Scientist: The target is a VapC family toxin from a type II toxin-antitoxin system of Desulfobacter, and the binder is an antibody Fv.

Target sequence: MIFLDTCALLYYAFERKQLSFTATRKIEENDGFLISSISIWEIGIKIKKGKLNIPISLQEFISKLHQVHHFYILSIDEKIWMDSLNLVWDHRDPADRVIVASAGANHMELLTSDRIILDFYFKAVW

Starting design: VH: EVKLEESGGGLVQPGGSMKLSCAASGFTFNLVYMDWVRQSPEKGLEWVAEIENKKNNYAIHYAESVKGRFTVSRDDSKSSVYLQMNSLRAEDTGIYYCSGQSGFYWGQGTLVTVSA VL: QVVLTQSPGIMSASPGEKVTITCSASSSISYVYWFQQKPGTSPKLWIYSTSWLASGVPARFRGSGSGTSYSLTISRMEAEDAATYYCQQASSYPLTFGGGTKLEIK

The predicted pose of the binder on its target:
């Protein structure tokens, strides 16, 4: 099982050529994937602001994610919210903090191209 | 709702030049990388060139068969992508398609015929 | 560059038959795209990322595979499925297409 951040999810779904060699191998080696539900919100907001283009509706994308074998969208409970707030990390992006807290709580590798996350989360890979 | 419309094709002599245009609408053009793909009876579908978006520094990639002869460019303010073709050869004959976002978007194509 | 070999080049199928089209890569790749093309029209994305059906593609279509071996399957052939199908790899530059499989209805 491997956790994906929002950008890695979008590359996996629509732009696999943007995956690094290591990221591609990690996707092939794992039998399942997790994302935080905050990635859905992040995608929706970026589309609304004109900062992201995807070729299908967000609703259709979620429907297709549910059809992927061993693909899980994790809820955010109060424990994960508190974990995200308590990260000793000066990075303020709420989505990044929730994603890292979720991957950490599950002791998982996190697939991300974001250098700020790679420098902080010891199980982040790209 | 998405529309890509190629133009500029036609008949040209070997060694000649031609510029193709592709006008886009119905999506956020400046966020999407764009490709040129050509088709002929002999070779089928053949990727020609790609130009990435501004976030990826407009990085450009060419098929080996067209390097040094073709130049891809884009104008985000006009939602347009271009293909300048120089030193044309008979084997460049085909239908040229503008394509976006890994083939999610396709135009109708414009015919290029290179013949003496 | 990665060479994609499609098999068969041409085939016919009766309505209701199961159809399988294969795409073999000369070296290991991570995924393929499949395009459908009918005469006089541009290619249409049919299956992306190996197994994800494009919008409006009927559920009788399935994509699968990994490494060097990929396939497009139609569980029950219908007349509207008659077309040419191309696989494409985009794991590495240059991007390459298979030679196509022309699927005809009997």
């Amino acid at each position: 099982m491997i956790f994906l951040d929002t950008c890695a999810l979008l590359y996996y779904a629509f732009e696999r050529k943007q995956l690094s060699f290591t990221a591609t191998r990690k996707i092939e080696e794992n039998d399942g994937f997790l994302i935080s539900s905050i990635s859905i919100w992040e995608i929706g907001i970026k589309i609304k602001k004109g900062k992201l283009n995807i070729p299908i509706s967000l609703q259709e994308f979620i429907s297709k994610l549910h059809q992927v074998h061993h693909f899980y969208i994790l809820s955010i409970d109060e424990k994960i919210w508190m974990d995200s707030l308590n990260l000793v990390w000066d990075h303020r992006d709420p989505a990044d903090r929730v994603i890292v807290a979720s991957a950490g709580a599950n002791h998982m590798e996190l697939l991300t191209s974001d250098r700020i996350i790679l420098d902080f989360y010891f199980k982040a890979v790209w | 709702e998405v529309k890509l419309e190629e133009s500029g094709g036609g008949l040209v002599q070997p060694g000649g030049s031609m510029k193709l245009s592709c006008a886009a609408s119905g999506f956020t053009f400046n966020l999407v990388y764009m490709d040129w793909v050509r088709q002929s009876p002999e070779k089928g579908l053949e990727w020609v060139a790609e130009i990435e978006n501004k976030k990826n520094n407009y990085a450009i990639h060419y098929a080996e068969s067209v390097k040094g002869r073709f130049t891809v460019s884009r104008d985000d303010s006009k939602s347009s992508v271009y293909l300048q073709m120089n030193s044309l050869r008979a084997e460049d004959t085909g239908i040229y398609y503008c394509s976006g976002q890994s083939g999610f978007y396709w135009g109708q194509g414009t015919l290029v015929t290179v013949s003496a | 560059q990665v060479v994609l070999t499609q098999s068969p080049g041409i085939m016919s199928a009766s309505p209701g038959e199961k159809v399988t089209i294969t795409c073999s890569a000369s070296s290991s790749i991570s995924y393929v795209y499949w395009f459908q093309q009918k005469p006089g029209t541009s290619p249409k994305l049919w299956i992306y990322s190996t197994s994800w059906l494009a919008s409006g593609v009927p559920a009788r279509f399935r994509g699968s595979g990994s490494g060097t071996s990929y396939s497009l399957t139609i569980s029950r052939m219908e007349a509207e499925d008659a077309a040419t199908y191309y696989c494409q790899q985009a794991s590495s530059y240059p991007l390459t297409f298979g030679g196509g499989t022309k699927l005809e209805i009997k």

How does the antibody sit?

Colleague: Every structure and effect here is predicted, with no binding measurements involved. Binder residues carry HC or LC, for heavy or light chain, and are numbered sequentially along each chain.

The heavy chain gathers around the target loop from K51 to P55, with HC F104 against target F14 and P55. HC E50 forms a salt bridge with target K17, while LC W52 lies on a largely hydrophobic, mostly helical patch.

Scientist: HC L31 rests on target K51, L52 and N53, LC S49 hydrogen-bonds to the target A13 backbone, and LC W52 covers target Y12, A13, F61, K64, L65 and V68. Does the mutant with HC L31I, LC S49W and LC W52Y improve binding?

Colleague: No, a large regression is predicted. No reliable binding arrangement emerges, so there are no new contacts to read. Tryptophan may be too bulky for the serine's place, or tyrosine may cover the patch poorly.

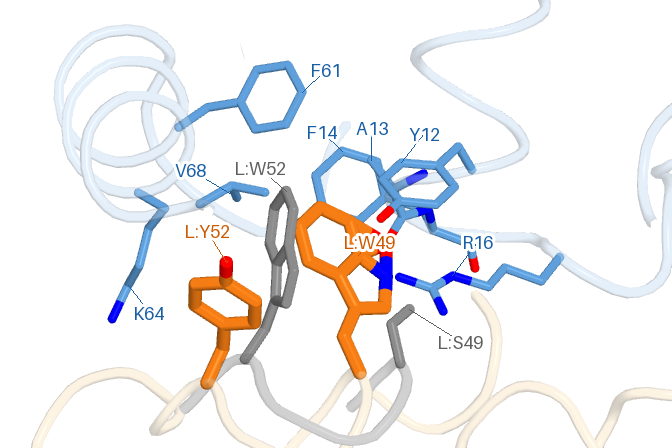
LC W52Y and LC S49W near target A13, F14 and F61, with old side chains gray, new ones orange and target residues blue. Here and below, any dashes link polar atoms that lie close in one sampled model; the discussion ignores those that don't recur across predictions.

Scientist: HC S102 only grazes target F14. Is binding impaired by HC S102M together with LC W52Y on the hydrophobic patch?

Colleague: Yes, severely impaired in the prediction, and the antibody cannot be placed with confidence. The recurrence of LC W52Y casts suspicion on the smaller, more polar ring, though the methionine could also contribute.

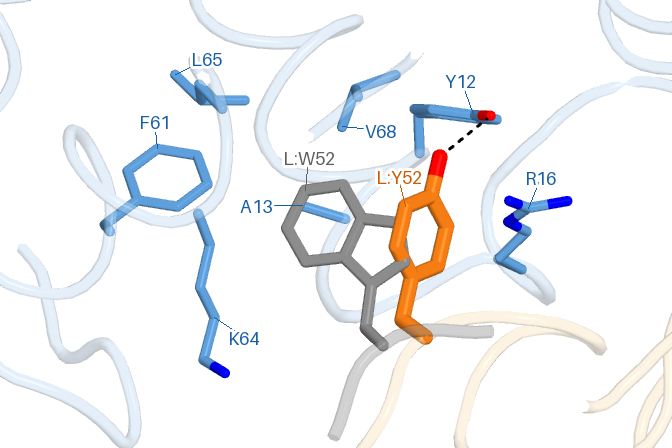
LC W52Y among target Y12, A13, F61, K64 and V68.

Scientist: HC T28 hydrogen-bonds through its backbone to target N53, and HC Q101 bonds to that residue's side chain and backbone while touching target P55. How do HC T28I and HC Q101L look alongside LC W52F on the patch?

Colleague: Poor; predicted binding deteriorates sharply, leaving the arrangement uncertain. Leucine cannot make glutamine's side-chain hydrogen bonds, and phenylalanine offers less surface than tryptophan, so several losses may add up.

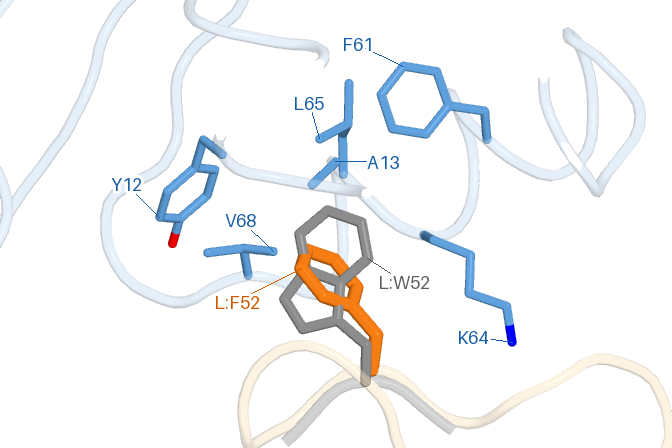
LC W52F beside target Y12, F61, L65 and V68.

Scientist: The LC L53 backbone hydrogen-bonds to target K64, and LC S55 bonds to target E60. Is LC L53E with LC S55Y an improvement?

Colleague: No, a major computed regression, without a trustworthy complex. Glutamate near lysine sounds attractive, but a backbone contact does not mean the side chain points there. Tyrosine may also overfill the serine's space.

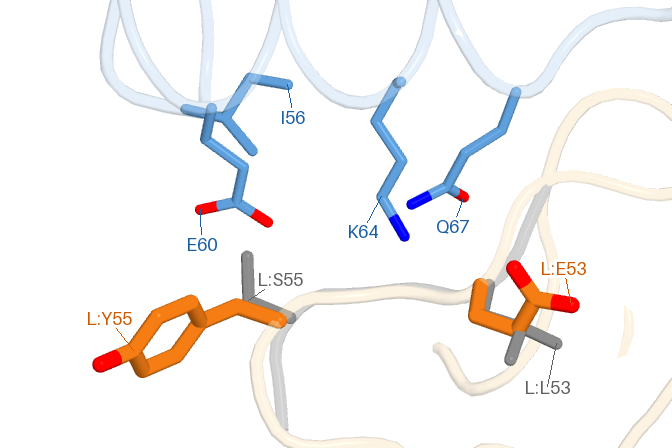
LC L53E and LC S55Y near target E60, K64 and Q67.

Scientist: HC F27 brushes target N53, and the framework residue LC Y48 leans on target F14. Is binding impaired by HC F27Y with LC Y48R?

Colleague: Yes, it is expected to be greatly impaired, and no clear placement emerges. Trading an aromatic neighbor of target F14 for a charged one is a plausible cause, but the substitutions cannot be separated.

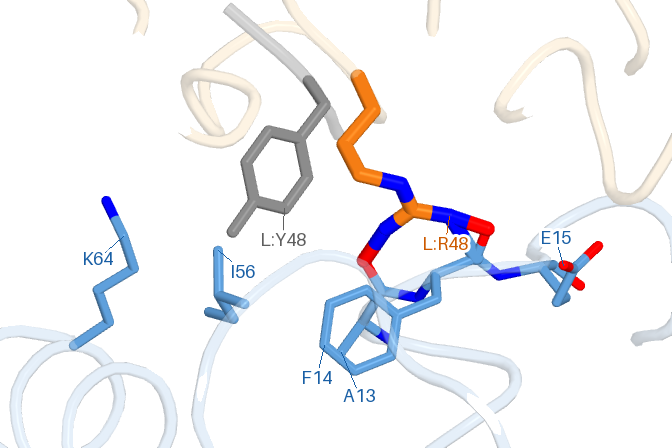
LC Y48R near target A13, F14 and E15.

Scientist: HC F104 lies against target F14 and P55, and LC W52 covers its patch. How does HC F104L with LC W52E look?

Colleague: Poor; modelled binding falls steeply, with no dependable geometry. Both substitutions remove aromatic surface, and burying glutamate on a hydrophobic patch is probably costly, even near target K64. The starting sequence remains the working design.

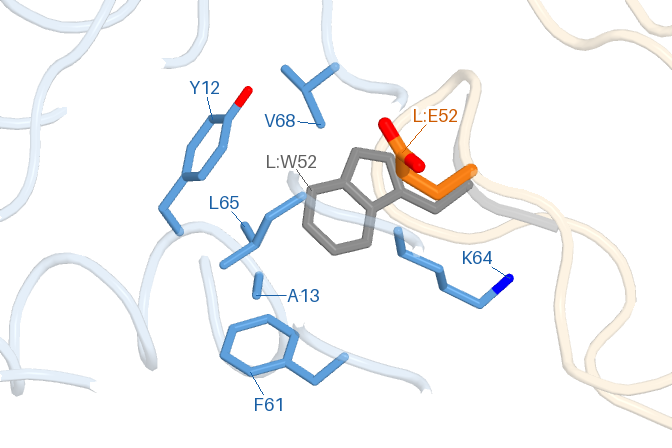
LC W52E laid onto the earlier design's pose, near target F61, K64 and V68.

Scientist: HC T28 has its backbone bond to target N53, and HC S102 hardly reaches target F14. Does HC T28N with HC S102N represent an improvement?

Colleague: Yes, a large predicted improvement, and both enter the working design. HC N28 keeps the backbone bond, rests against target N53 and adds a hydrogen bond to the target L52 backbone. HC N102 bonds to the target F14 backbone and to target K17. Nearby, HC Y33 trades contact with target E15 for a hydrogen bond to target Q18. Short amides seem well suited to these polar groups, though neither substitution can claim the gain alone.

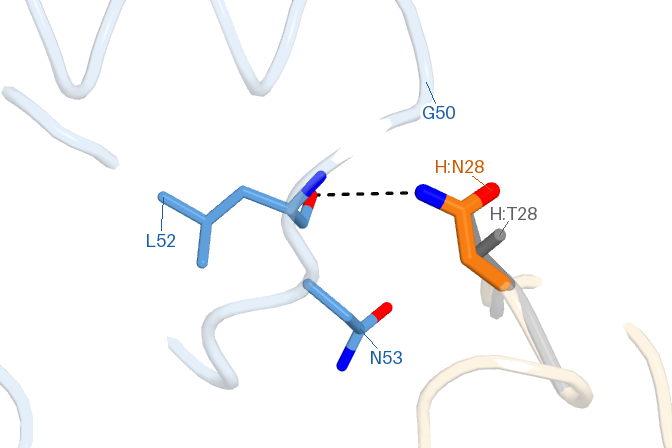
HC T28N beside target G50, L52 and N53.

Scientist: LC Y31 lies along target R16 and K17 and hydrogen-bonds to the latter's backbone, while LC A90 just skims that lysine. Is binding impaired by LC Y31P with LC A90P?

Colleague: No, predicted binding is roughly preserved, and the working design stays as it is. LC P31 still touches target R16, and LC P90 remains marginal. HC N28 loses its contacts with target N53, while HC E52 takes over the bond to target Q18 from HC Y33 but approaches the like-charged target E15. The tyrosine's hydrogen bond appears dispensable.

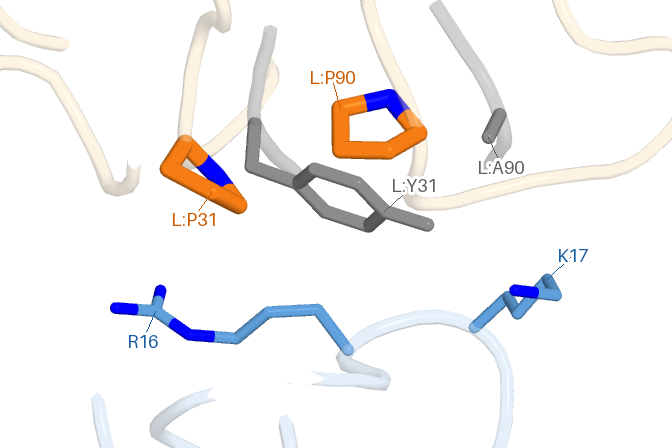
LC Y31P and LC A90P near target R16 and K17.

Scientist: HC N28 bonds to target L52 and N53, HC L31 rests on target K51 through N53, and LC Y93 grazes target K17. How do HC N28I, HC L31S and LC Y93N look together?

Colleague: Poor; computed binding deteriorates greatly. HC I28 touches target G50 and N53 and keeps its backbone bond, but loses the bond to target L52. HC S31 scarcely reaches the loop, LC N93 has no steady contact, and HC Q101 loses a hydrogen bond to target N53. A looser hold on that loop is the likely cost.

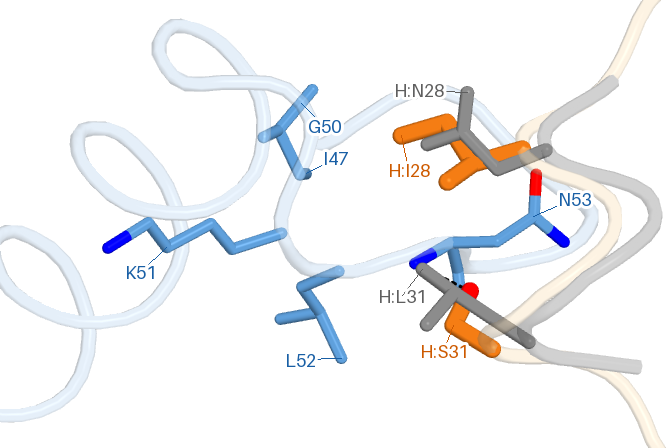
HC N28I and HC L31S along target G50, K51, L52 and N53.

Scientist: HC F104 still sits on target F14 and P55, and LC A54 lightly touches target K64. Is HC F104M with LC A54R an improvement?

Colleague: No, a severe predicted regression, with the complex left undefined. Flexible methionine may replace a flat ring poorly, and arginine could repel target K64.

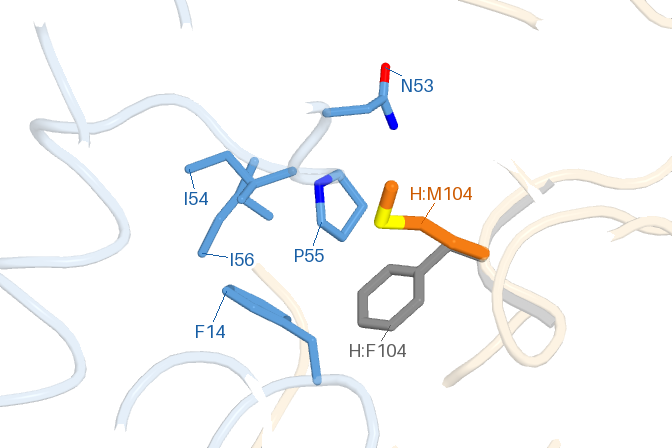
HC F104M laid onto the earlier design's pose, near target F14 and P55.

Scientist: LC Y31 contacts target R16 and K17, bonding to the lysine's backbone, while LC Y93 only brushes that lysine. Is binding impaired by LC Y31F with LC Y93D?

Colleague: Not at all; it is predicted to be enhanced, and this mutant becomes the working design. LC F31 keeps the packing without the hydrogen bond, and LC D93 forms a salt bridge with target K17, which loses its contacts with HC E50 and HC Y33. The new charge pair may be better placed, but this exchange does not fully explain the gain.

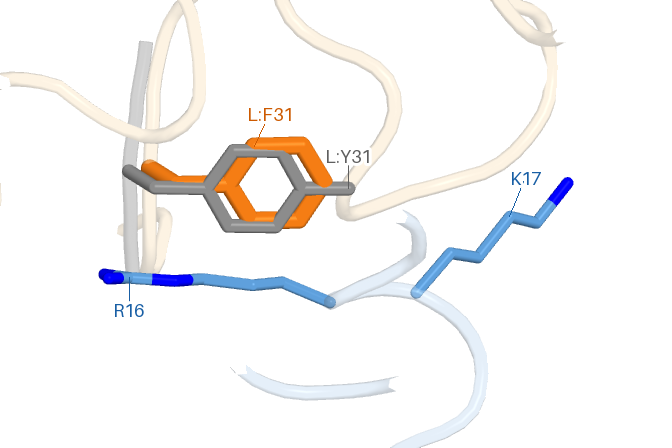
LC Y31F against target R16 and K17.

Scientist: LC S30 makes faint contact with target T24, and HC F104 meets target F14 and P55. How does HC F104R with LC S30D look?

Colleague: Poor; expected binding drops heavily, and no credible arrangement is found. A charge against nonpolar target F14 and P55 is the likelier problem, though the aspartate is not cleared.

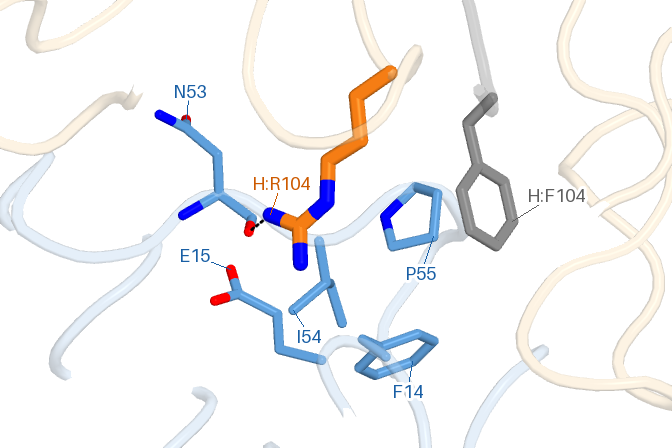
HC F104R near target F14, E15 and P55.

Scientist: HC L31 touches target K51 through N53, LC F31 lies on target R16 and K17, and LC D93 pairs with that lysine. Does combining HC L31F, LC F31D and LC D93P improve binding?

Colleague: Yes, a predicted improvement, and all three join the working design. HC F31 rests on target K51, LC D31 lies against target R16 and forms a salt bridge with it, and LC P93 touches target K17. HC E50 regains its salt bridge, and HC Y33 meets target E15 and K17 again. Pairing both basic residues with acids may outweigh the losses: HC Q101's hydrogen bond to target N53, and the contacts of LC Y33 and LC Y48 with target F14.

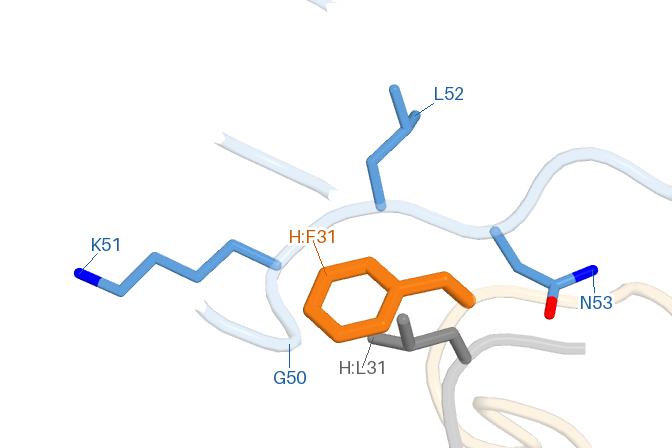
HC L31F beside target K51, L52 and N53.

Scientist: HC F27 now rests against target N53, and HC F104 against target F14 and P55. Is binding impaired by HC F27H with HC F104W?

Colleague: Yes, strongly impaired in the prediction, with no reliable placement. Tryptophan may be too large here despite being aromatic, and histidine may support the loop less well.

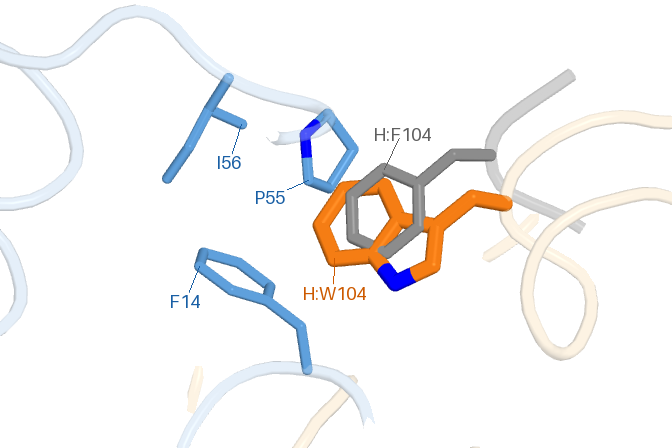
HC F104W near target F14, P55 and I56.

Scientist: Which design comes out best overall?

Colleague: The one carrying HC T28N, HC L31F, HC S102N, LC Y31D and LC Y93P relative to the start. Its predicted binding is far better, and its interface is confidently modelled.

Final design: VH: EVKLEESGGGLVQPGGSMKLSCAASGFNFNFVYMDWVRQSPEKGLEWVAEIENKKNNYAIHYAESVKGRFTVSRDDSKSSVYLQMNSLRAEDTGIYYCSGQNGFYWGQGTLVTVSA VL: QVVLTQSPGIMSASPGEKVTITCSASSSISDVYWFQQKPGTSPKLWIYSTSWLASGVPARFRGSGSGTSYSLTISRMEAEDAATYYCQQASSPPLTFGGGTKLEIK

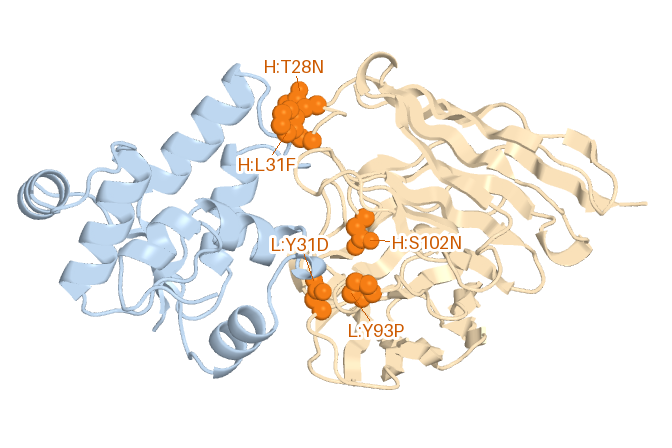
The whole final complex, with the target pale blue, the binder pale orange and side chains that differ from the start as orange spheres.

Scientist: What does this target want from a binder?

Colleague: Along the target's K51 to P55 loop, the predictions favor hydrogen bonds from HC N28 and HC Y105, supported by packing from HC F27, HC F31, HC V32 and HC Q101. Asparagine at HC 102 accompanies the large gain, although its hydrogen bonds are not evident in the final complex.

Around the target's basic pair, they favor acids: LC D31 for target R16, and HC E50 and HC E52 for target K17, with HC Y33 and LC P93 packed alongside.

On the hydrophobic surfaces, they favor keeping LC W52 and HC F104. Every mutant replacing either fares far worse, even with another aromatic, though always in company with other substitutions. With that same caution, they argue against charges on those surfaces, bulky rings at LC S49 or LC S55, and isoleucine at HC 28.